Minibinder substitutions against a bacterial nitroreductase domain-containing protein

The binder covers a mixed surface on its target, a bacterial nitroreductase domain-containing protein. One part is a helix and neighboring loop, where leucine and aromatic side chains lie among charged ones. The other is a polar region of loops rich in arginine. All effects on binding described here are estimated from computed structures, and none has been tested by experiment.

Target sequence: MITFSELLQKRRSIRDYESKDVPLEIVNEILKEATLAPSASNNQPCRFVIVNCKETINRLSDESKANLLQDFSQKKTSLSPEYVDLLKNEKFNVFYNAPCVIYIVGSSVVYSLDIDCALTASYIMLSAAQRGLGTCWIGLGAYIRDPKIKAEMGIPDSCRIVAPIIIGYPKAIPPPSERNAPKILRVISQAR

Starting binder, 64 residues: VSSEYDYSEDSPDPDVRELIRALKRYRRAGGKDDETFEELMRVINRAGDNINIEEVIAHALANE

Predicted complex (target, then binder):
């Protein structure tokens, strides 16, 4: 058992995973704990799609890469030549070959959706780390547009993807990150 | 004087420098070379929380 302070220091963004599957029971326990994250008015607007199938994860990576490259070709976004090369390389999987992806989604009309889902994602990441699992937020994996794929994922038209979170057993744990002291602009206190 | 994010290969942040250099080696080798791809992945794997990979790559272009 580790302290909360030790857990905070242990959690890393992991981009190299063992092929070992994450048992669905463990994923469900993590998601149950993630419901403890605060949300506006305790509405819990985050919904989850668990993708625990390597073939489907690969198709989602291909879909995301293709959509981002299409946006680039239509001048809807700017990409470095190096990034274009990486996205075109069939060996590059945006999920770093993780065995599981949790998509956090919710109704597009929820004003606080991004904030509520980010708090929930933090709880997922800490819950996973306590179990010896690694995670990483994969913004690049969010470019899912094919209606057939969205239907397969069970994502209603009224919902949007906020975050794909990869999860798995780390093959290697990166060294600790240096952290700057907090940048305190001002302390406003009572006069003595 | 450094301020926010210097996303060049001259960045004062050694993790940013390493990533940008690995990306440029990968592109110079033709953008499909297995050896430079594997090295790029090792650099990305080691980065952990030190840098936002997507942000570094995106901002490296802003000044080219």
């Amino acid at each position: 058992m580790i302290t909360f302070s030790e857990l905070l220091q242990k959690r890393r963004s992991i981009r190299d995973y063992e092929s070992k599957d994450v048992p669905l029971e463990i994923v469900n326990e993590i998601l149950k704990e993630a419901t403890l994250a605060p949300s506006a008015s305790n509405n819990q607007p985050c919904r989850f799609v668990i993708v625990n199938c390597k073939e489907t994860i690969n198709r989602l990576s291909d879909e995301s890469k293709a959509n981002l490259l299409q946006d680039f070709s239509q001048k809807k976004t700017s990409l470095s030549p190096e990034y274009v090369d990486l996205l075109k390389n069939e060996k590059f999987n945006v999920f770093y070959n993780a065995p599981c992806v949790i998509y956090i989604v919710g109704s597009s009309v929820v004003y606080s959706l991004d904030i509520d889902c980010a708090l929930t994602a933090s709880y997922i990441m800490l819950s996973a780390a306590q179990r010896g699992l690694g995670t990483c937020w994969i913004g690049l994996g969010a470019y899912i547009r094919d209606p057939k794929i969205k239907a397969e994922m069970g994502i209603p038209d009224s919902c949007r993807i906020v975050a794909p979170i990869i999860i798995g057993y780390p093959k290697a744990i990166p060294p600790p990150s240096e952290r700057n002291a907090p940048k305190i602009l001002r302390v406003i206190s009572q006069a003595r | 004087v450094s301020s926010e994010y210097d996303y060049s290969e001259d960045s004062p942040d050694p993790d940013v420098r390493e990533l940008i250099r690995a990306l440029k080696r990968y592109r110079r080798a033709g953008g499909k070379d297995d050896e430079t791809f594997e090295e790029l992945m090792r650099v990305i794997n080691r980065a952990g929380d030190n840098i936002n990979i997507e942000e570094v790559i995106a901002h490296a272009l802003a000044n080219e």

At the start, binder helix 1 lies against target E82, D85 and L86. Helix 2 runs from target K91 and F92 to the loop bearing R12 and R15, and helix 3 meets target Y83 and L140. Substitutions are always in the binder, and each design is made from the running best, initially the starting sequence.

1. Problem: What do D34Y in helix 2 and L61W in helix 3 do together? Solution: Predicted affinity falls, and neither is kept. Binder D34 originally forms a salt bridge with target K91, while L61 only grazes target S80, P81 and E82. Tyrosine cannot supply that negative charge, which may matter, but the variant cannot be placed reliably on the target, so its contacts are unknown.

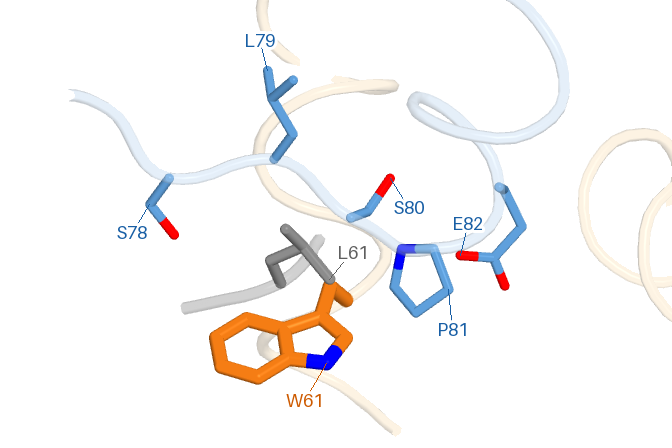
L61W near target S78, L79, S80, P81 and E82, with the old side chain gray, the new one orange and target residues blue. Here and below, any dashes link polar atoms that lie close in one sampled model; the text follows the consensus of the predictions, so the two can differ.

2. Problem: How does M41R in helix 2 compare with the running best? Solution: It ranks about the same and is not carried forward. Methionine rests against target F92, whereas arginine forms a salt bridge with target D16, and binder I44 and N45 gain contact with target R15. The new interactions may roughly repay the lost hydrophobic one.

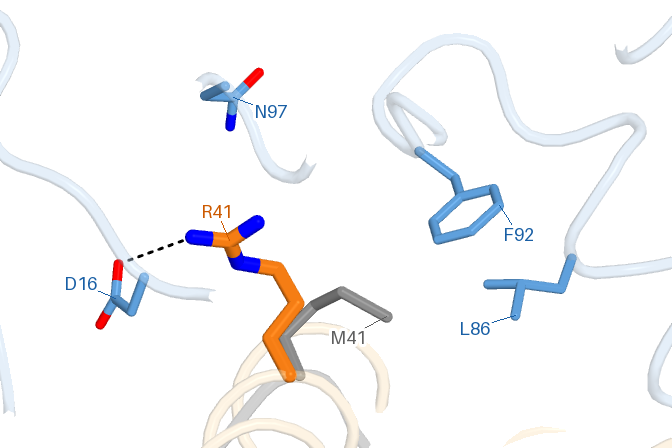
M41R with target D16, L86, F92 and N97.

3. Problem: What follows from F37Y and M41V, both in helix 2? Solution: The predicted effect is negative, so the start remains the running best. Binder F37 nestles among target L86, N89, K91 and F92, with M41 also touching F92. An added hydroxyl may fit poorly there, or valine may be too short, but no dependable model of the complex is available to decide.

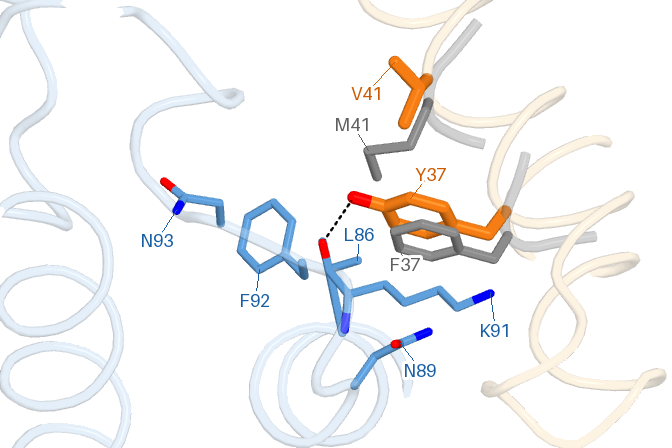
F37Y and M41V with target L86, N89, K91, F92 and N93.

4. Problem: How does a design with N50T in helix 2 and I57Y in helix 3 fare? Solution: Predicted affinity is essentially unchanged, and neither is retained. Threonine still touches target S177 but loses asparagine's hydrogen bond to it. Tyrosine keeps the contact with target Y83, reaches L86 and hydrogen-bonds through its backbone to S80. Binder D49 also pairs with target R179, so gains and losses may cancel.

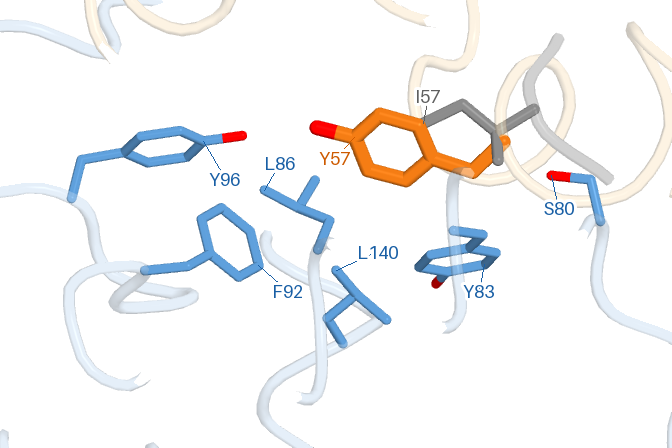
I57Y with target S80, Y83, L86, F92, Y96 and L140.

5. Problem: What is the effect of L23I in helix 1 with K32L in the following loop? Solution: Predicted affinity is far lower, and both are dropped. Beforehand, L23 leans on target E82 and K32 just brushes target N89. The variant has no trustworthy placement, and these modest contacts do not explain so large a fall.

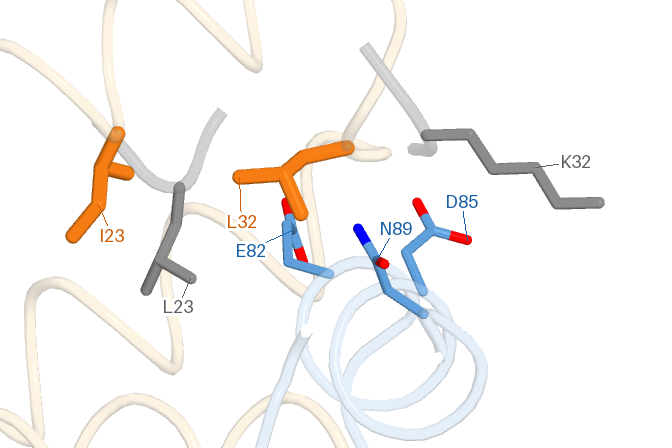
L23I and K32L laid onto the earlier design's pose, with target E82, D85 and N89.

6. Problem: Where does N45I in helix 2 with L61F in helix 3 rank? Solution: It ranks better and becomes the running best. Where asparagine touches target D16, isoleucine lies against both R15 and D16. Phenylalanine turns a glancing approach into packing against target S80 and E82. Binder D49 and N50 also gain a salt bridge and a hydrogen bond, respectively, to target R12. Both new side chains plausibly cover the carbon portions of polar residues, though their contributions cannot be separated.

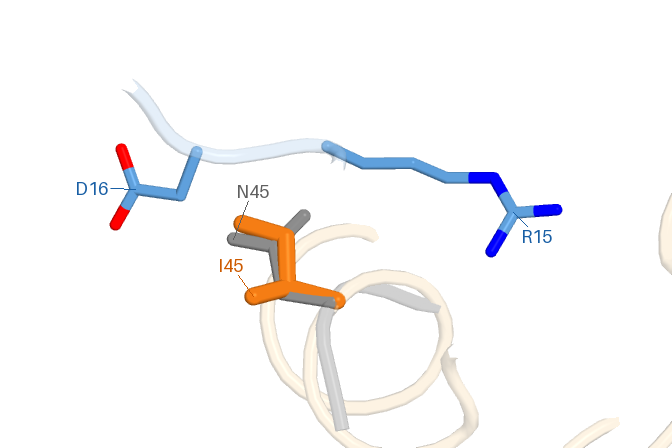
N45I with target R15 and D16.

7. Problem: What happens with L23R in helix 1 and K32S in the loop? Solution: The design is inferior by the score and is set aside. Arginine keeps leucine's contact with target E82, adding a salt bridge to it and a hydrogen bond to Y83, while position 32 stays marginal. However, the binder shifts, and its D49 and N50 lose their bonds to target R12. The local gain may come at the expense of the other end of the interface.

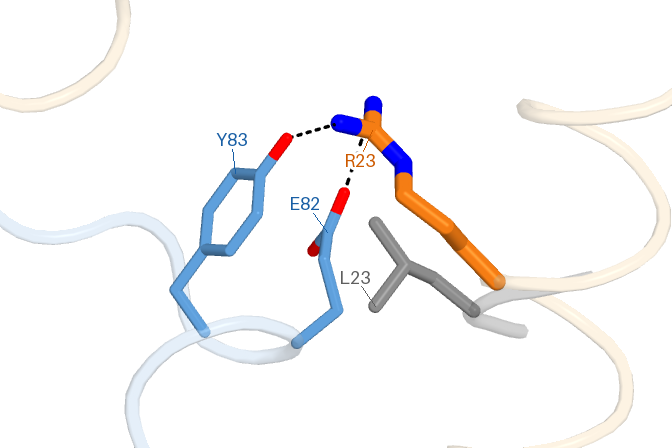
L23R with target E82 and Y83.

8. Problem: How do L40A in helix 2 and E54K in helix 3 affect the prediction? Solution: Predicted affinity falls, leaving the running best in place. Alanine gives up leucine's contact with target L86, while lysine touches target G139 as well as L140, which glutamate already meets. The binder moves, and its D49 and N50 again lose their bonds to target R12. Lost hydrophobic packing is a plausible cause, but the charge reversal could contribute.

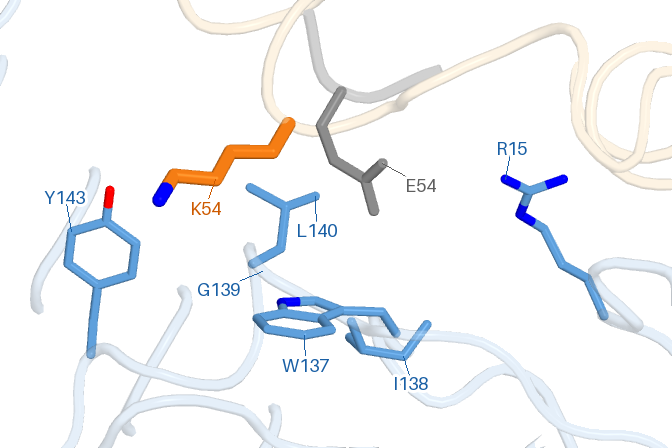
E54K with target R15, W137, I138, G139, L140 and Y143.

9. Problem: What comes of the adjacent helix 2 substitutions G48Y and D49A? Solution: The design ranks worse and is not kept. Tyrosine lies against target R15 and C136 but lacks glycine's backbone hydrogen bond to R15. Alanine forfeits aspartate's salt bridges to target R11 and R12 and its hydrogen bonds to S13, and binder N50 loses its bond to target S177. Added bulk seems a poor exchange for polar interactions with this positively charged loop.

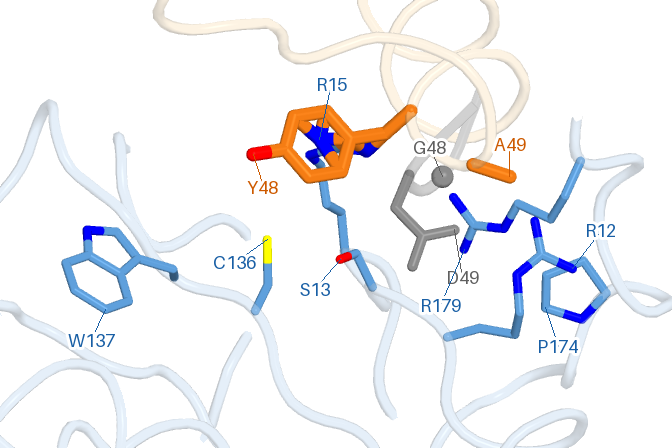
G48Y and D49A with target R12, S13, R15, C136, W137, P174 and R179.

10. Problem: What results from L23D in helix 1 and R46L in helix 2? Solution: The predicted effect is negative, and both are discarded. Unlike leucine, aspartate hardly reaches target E82, perhaps because like charges repel. Position 46 stays at the fringe, near target P174. The binder also shifts, breaking the salt bridge from its R27 to target D85, which may add to the cost.

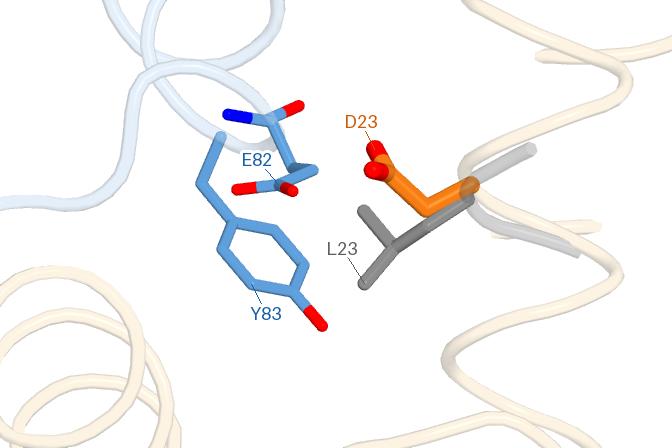
L23D with target E82 and Y83.

11. Problem: How does helix 2 respond to F37S with A47D? Solution: Predicted affinity falls steeply, so the running best stands. Serine removes the ring that meets target L86, N89, K91 and F92, and aspartate puts a charge where alanine skims target R12. Losing the large hydrophobic side chain is a likely cause, although the variant's binding arrangement is uncertain and A47D may share responsibility.

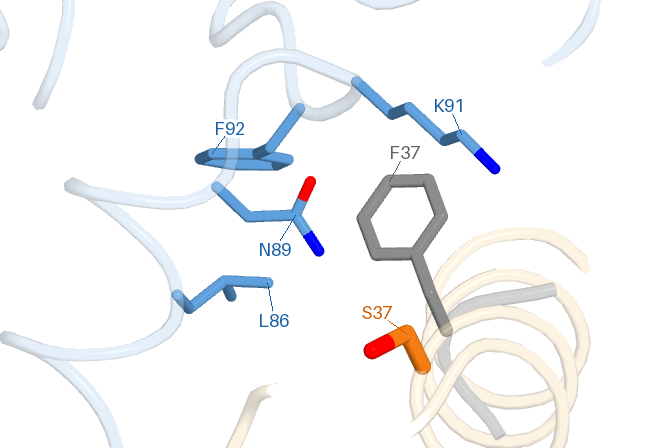
F37S with target L86, N89, K91 and F92.

12. Problem: What do L23H and Y26D in helix 1 bring? Solution: The design is far inferior by the score, and neither is adopted. In the running best, L23 meets target E82, while Y26 covers target D85 and L86 and hydrogen-bonds to N89 and the D85 backbone. The variant cannot be positioned with confidence, but replacing a ring with a negative charge beside target D85 could both remove packing and add repulsion.

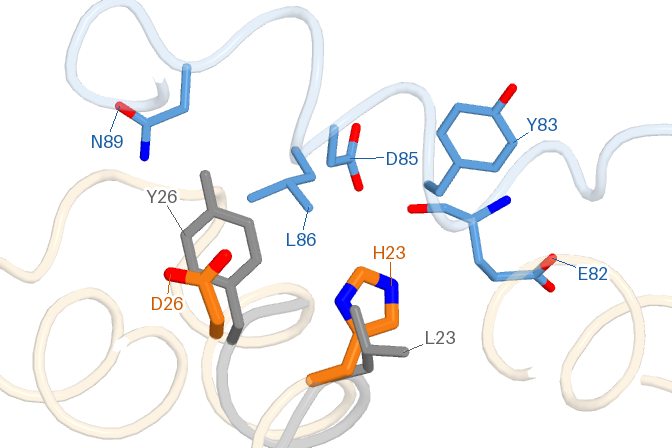
L23H and Y26D with target E82, Y83, D85, L86 and N89.

13. Problem: What does D34W in helix 2 do alone? Solution: Predicted affinity is lower, so aspartate stays. Tryptophan rests against target K91 but cannot form aspartate's salt bridge. Elsewhere, target S80 loses contact with binder F61 and gains a hydrogen bond with the backbone of binder I57. This single substitution suggests that charge pairing serves position 34 better than bulk, consistent with the design containing D34Y.

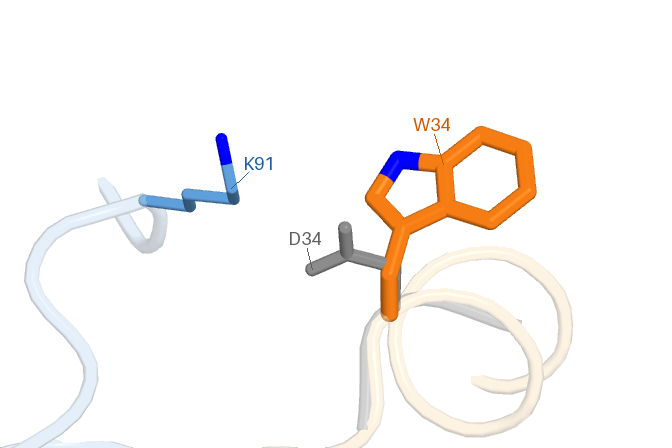
D34W with target K91.

14. Problem: How does M41I in helix 2 rank? Solution: It is about level with the running best, and methionine remains. Both side chains contact target F92, so one hydrophobic residue appears to stand in for the other. Together with M41R, this suggests a fairly tolerant position.

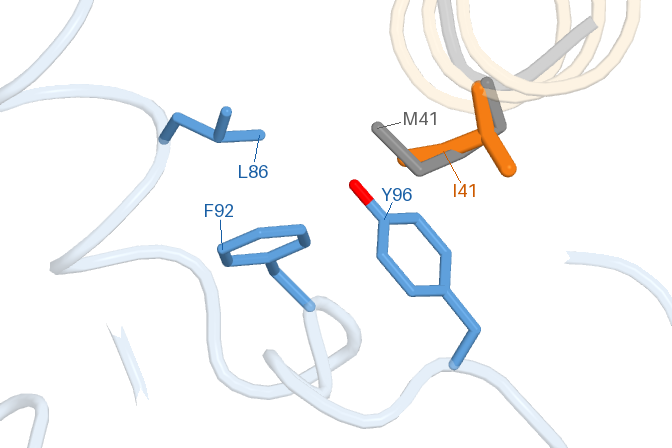
M41I with target L86, F92 and Y96.

15. Problem: What is the outcome of F37L with D49E in helix 2? Solution: The predicted effect is roughly neutral, and the pair is not carried forward. Of phenylalanine's target partners, leucine retains only K91. Glutamate trades aspartate's salt bridges and its bonds to target S13 for a backbone hydrogen bond to R12 and contact with P174. Binder M41 gains contact with target Y96, but the contacts do not explain why these losses cost so little.

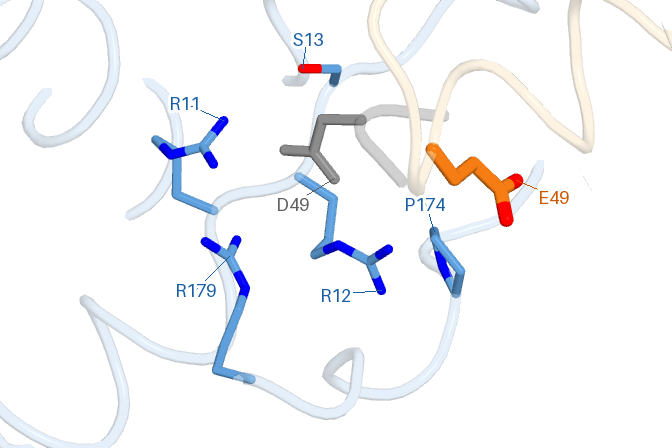
D49E with target R11, R12, S13, P174 and R179.

16. Problem: What does I44F in helix 2 change? Solution: Predicted affinity rises, and this design becomes the running best. Isoleucine touches only target Y96, whereas phenylalanine spans L86, F92 and Y96 and hydrogen-bonds through its backbone to target R15. The larger ring probably fills this hydrophobic patch more fully, outweighing the loss of bonds from binder D49 and N50 to target R12.

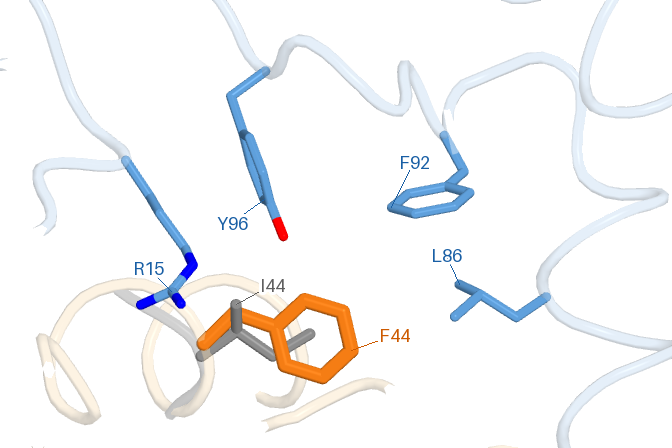
I44F with target R15, L86, F92 and Y96.

17. Problem: How do L23W and Y26F in helix 1 fare? Solution: The design is superior by the score, and both are kept. Tryptophan extends leucine's contact with target E82 to Y83 and L86. Phenylalanine still covers target D85 and L86, without tyrosine's hydrogen bonds. Binder R27 switches its salt bridge from target D85 to E82, and the binder G31 backbone bonds to target N89. Broader aromatic packing may explain the gain, but neither substitution is tested alone.

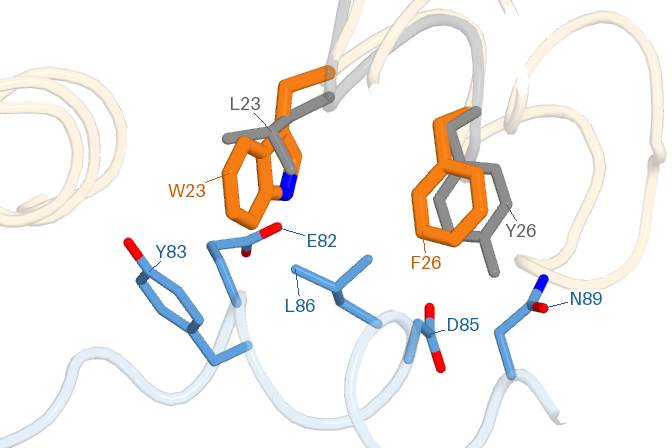
L23W and Y26F with target E82, Y83, D85, L86 and N89.

The best design overall is design 17, which carries L23W, Y26F, I44F, N45I and L61F. Its predicted affinity is far higher than that of the start, and its interface is modeled with confidence.

Final sequence: VSSEYDYSEDSPDPDVRELIRAWKRFRRAGGKDDETFEELMRVFIRAGDNINIEEVIAHAFANE

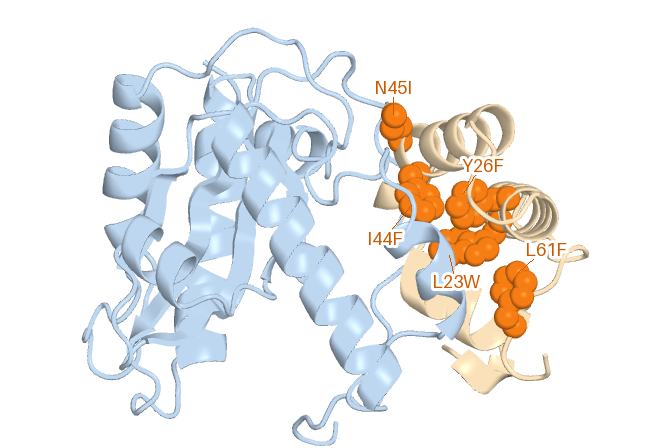
The whole final complex, with the target pale blue, the binder pale orange and side chains that differ from the start as orange spheres.

The predictions favor a binder that covers target Y83, L86, F92 and Y96 with large hydrophobic side chains, here W23, F26, F37 and F44. The evidence is clearest for phenylalanine at 44, which is tested alone. Binder W23 and F26 are favored as a pair, as are I45 and F61, which lie against charged residues on either side of that patch. Position 41 accepts methionine, isoleucine or arginine.

Around this core, the predictions favor complementary charge, especially aspartate at binder position 34 opposite target K91. Binder G48 and D49 suit the target loop from R12 to R15, although glutamate at 49 is tolerated alongside leucine at 37. Binder E64 sits near the like charge of target E82, with an untested effect.

The predictions argue against replacing binder D34 with an aromatic residue. Less certainly, because the evidence comes from paired substitutions, they disfavor small side chains at 37 or 40, tyrosine at 37, alanine at 49 with tyrosine at 48, and aspartate at 23 or 26 facing the target's acidic helix. Isoleucine, histidine and arginine at 23 also appear only in designs that rank worse, even when arginine adds a salt bridge.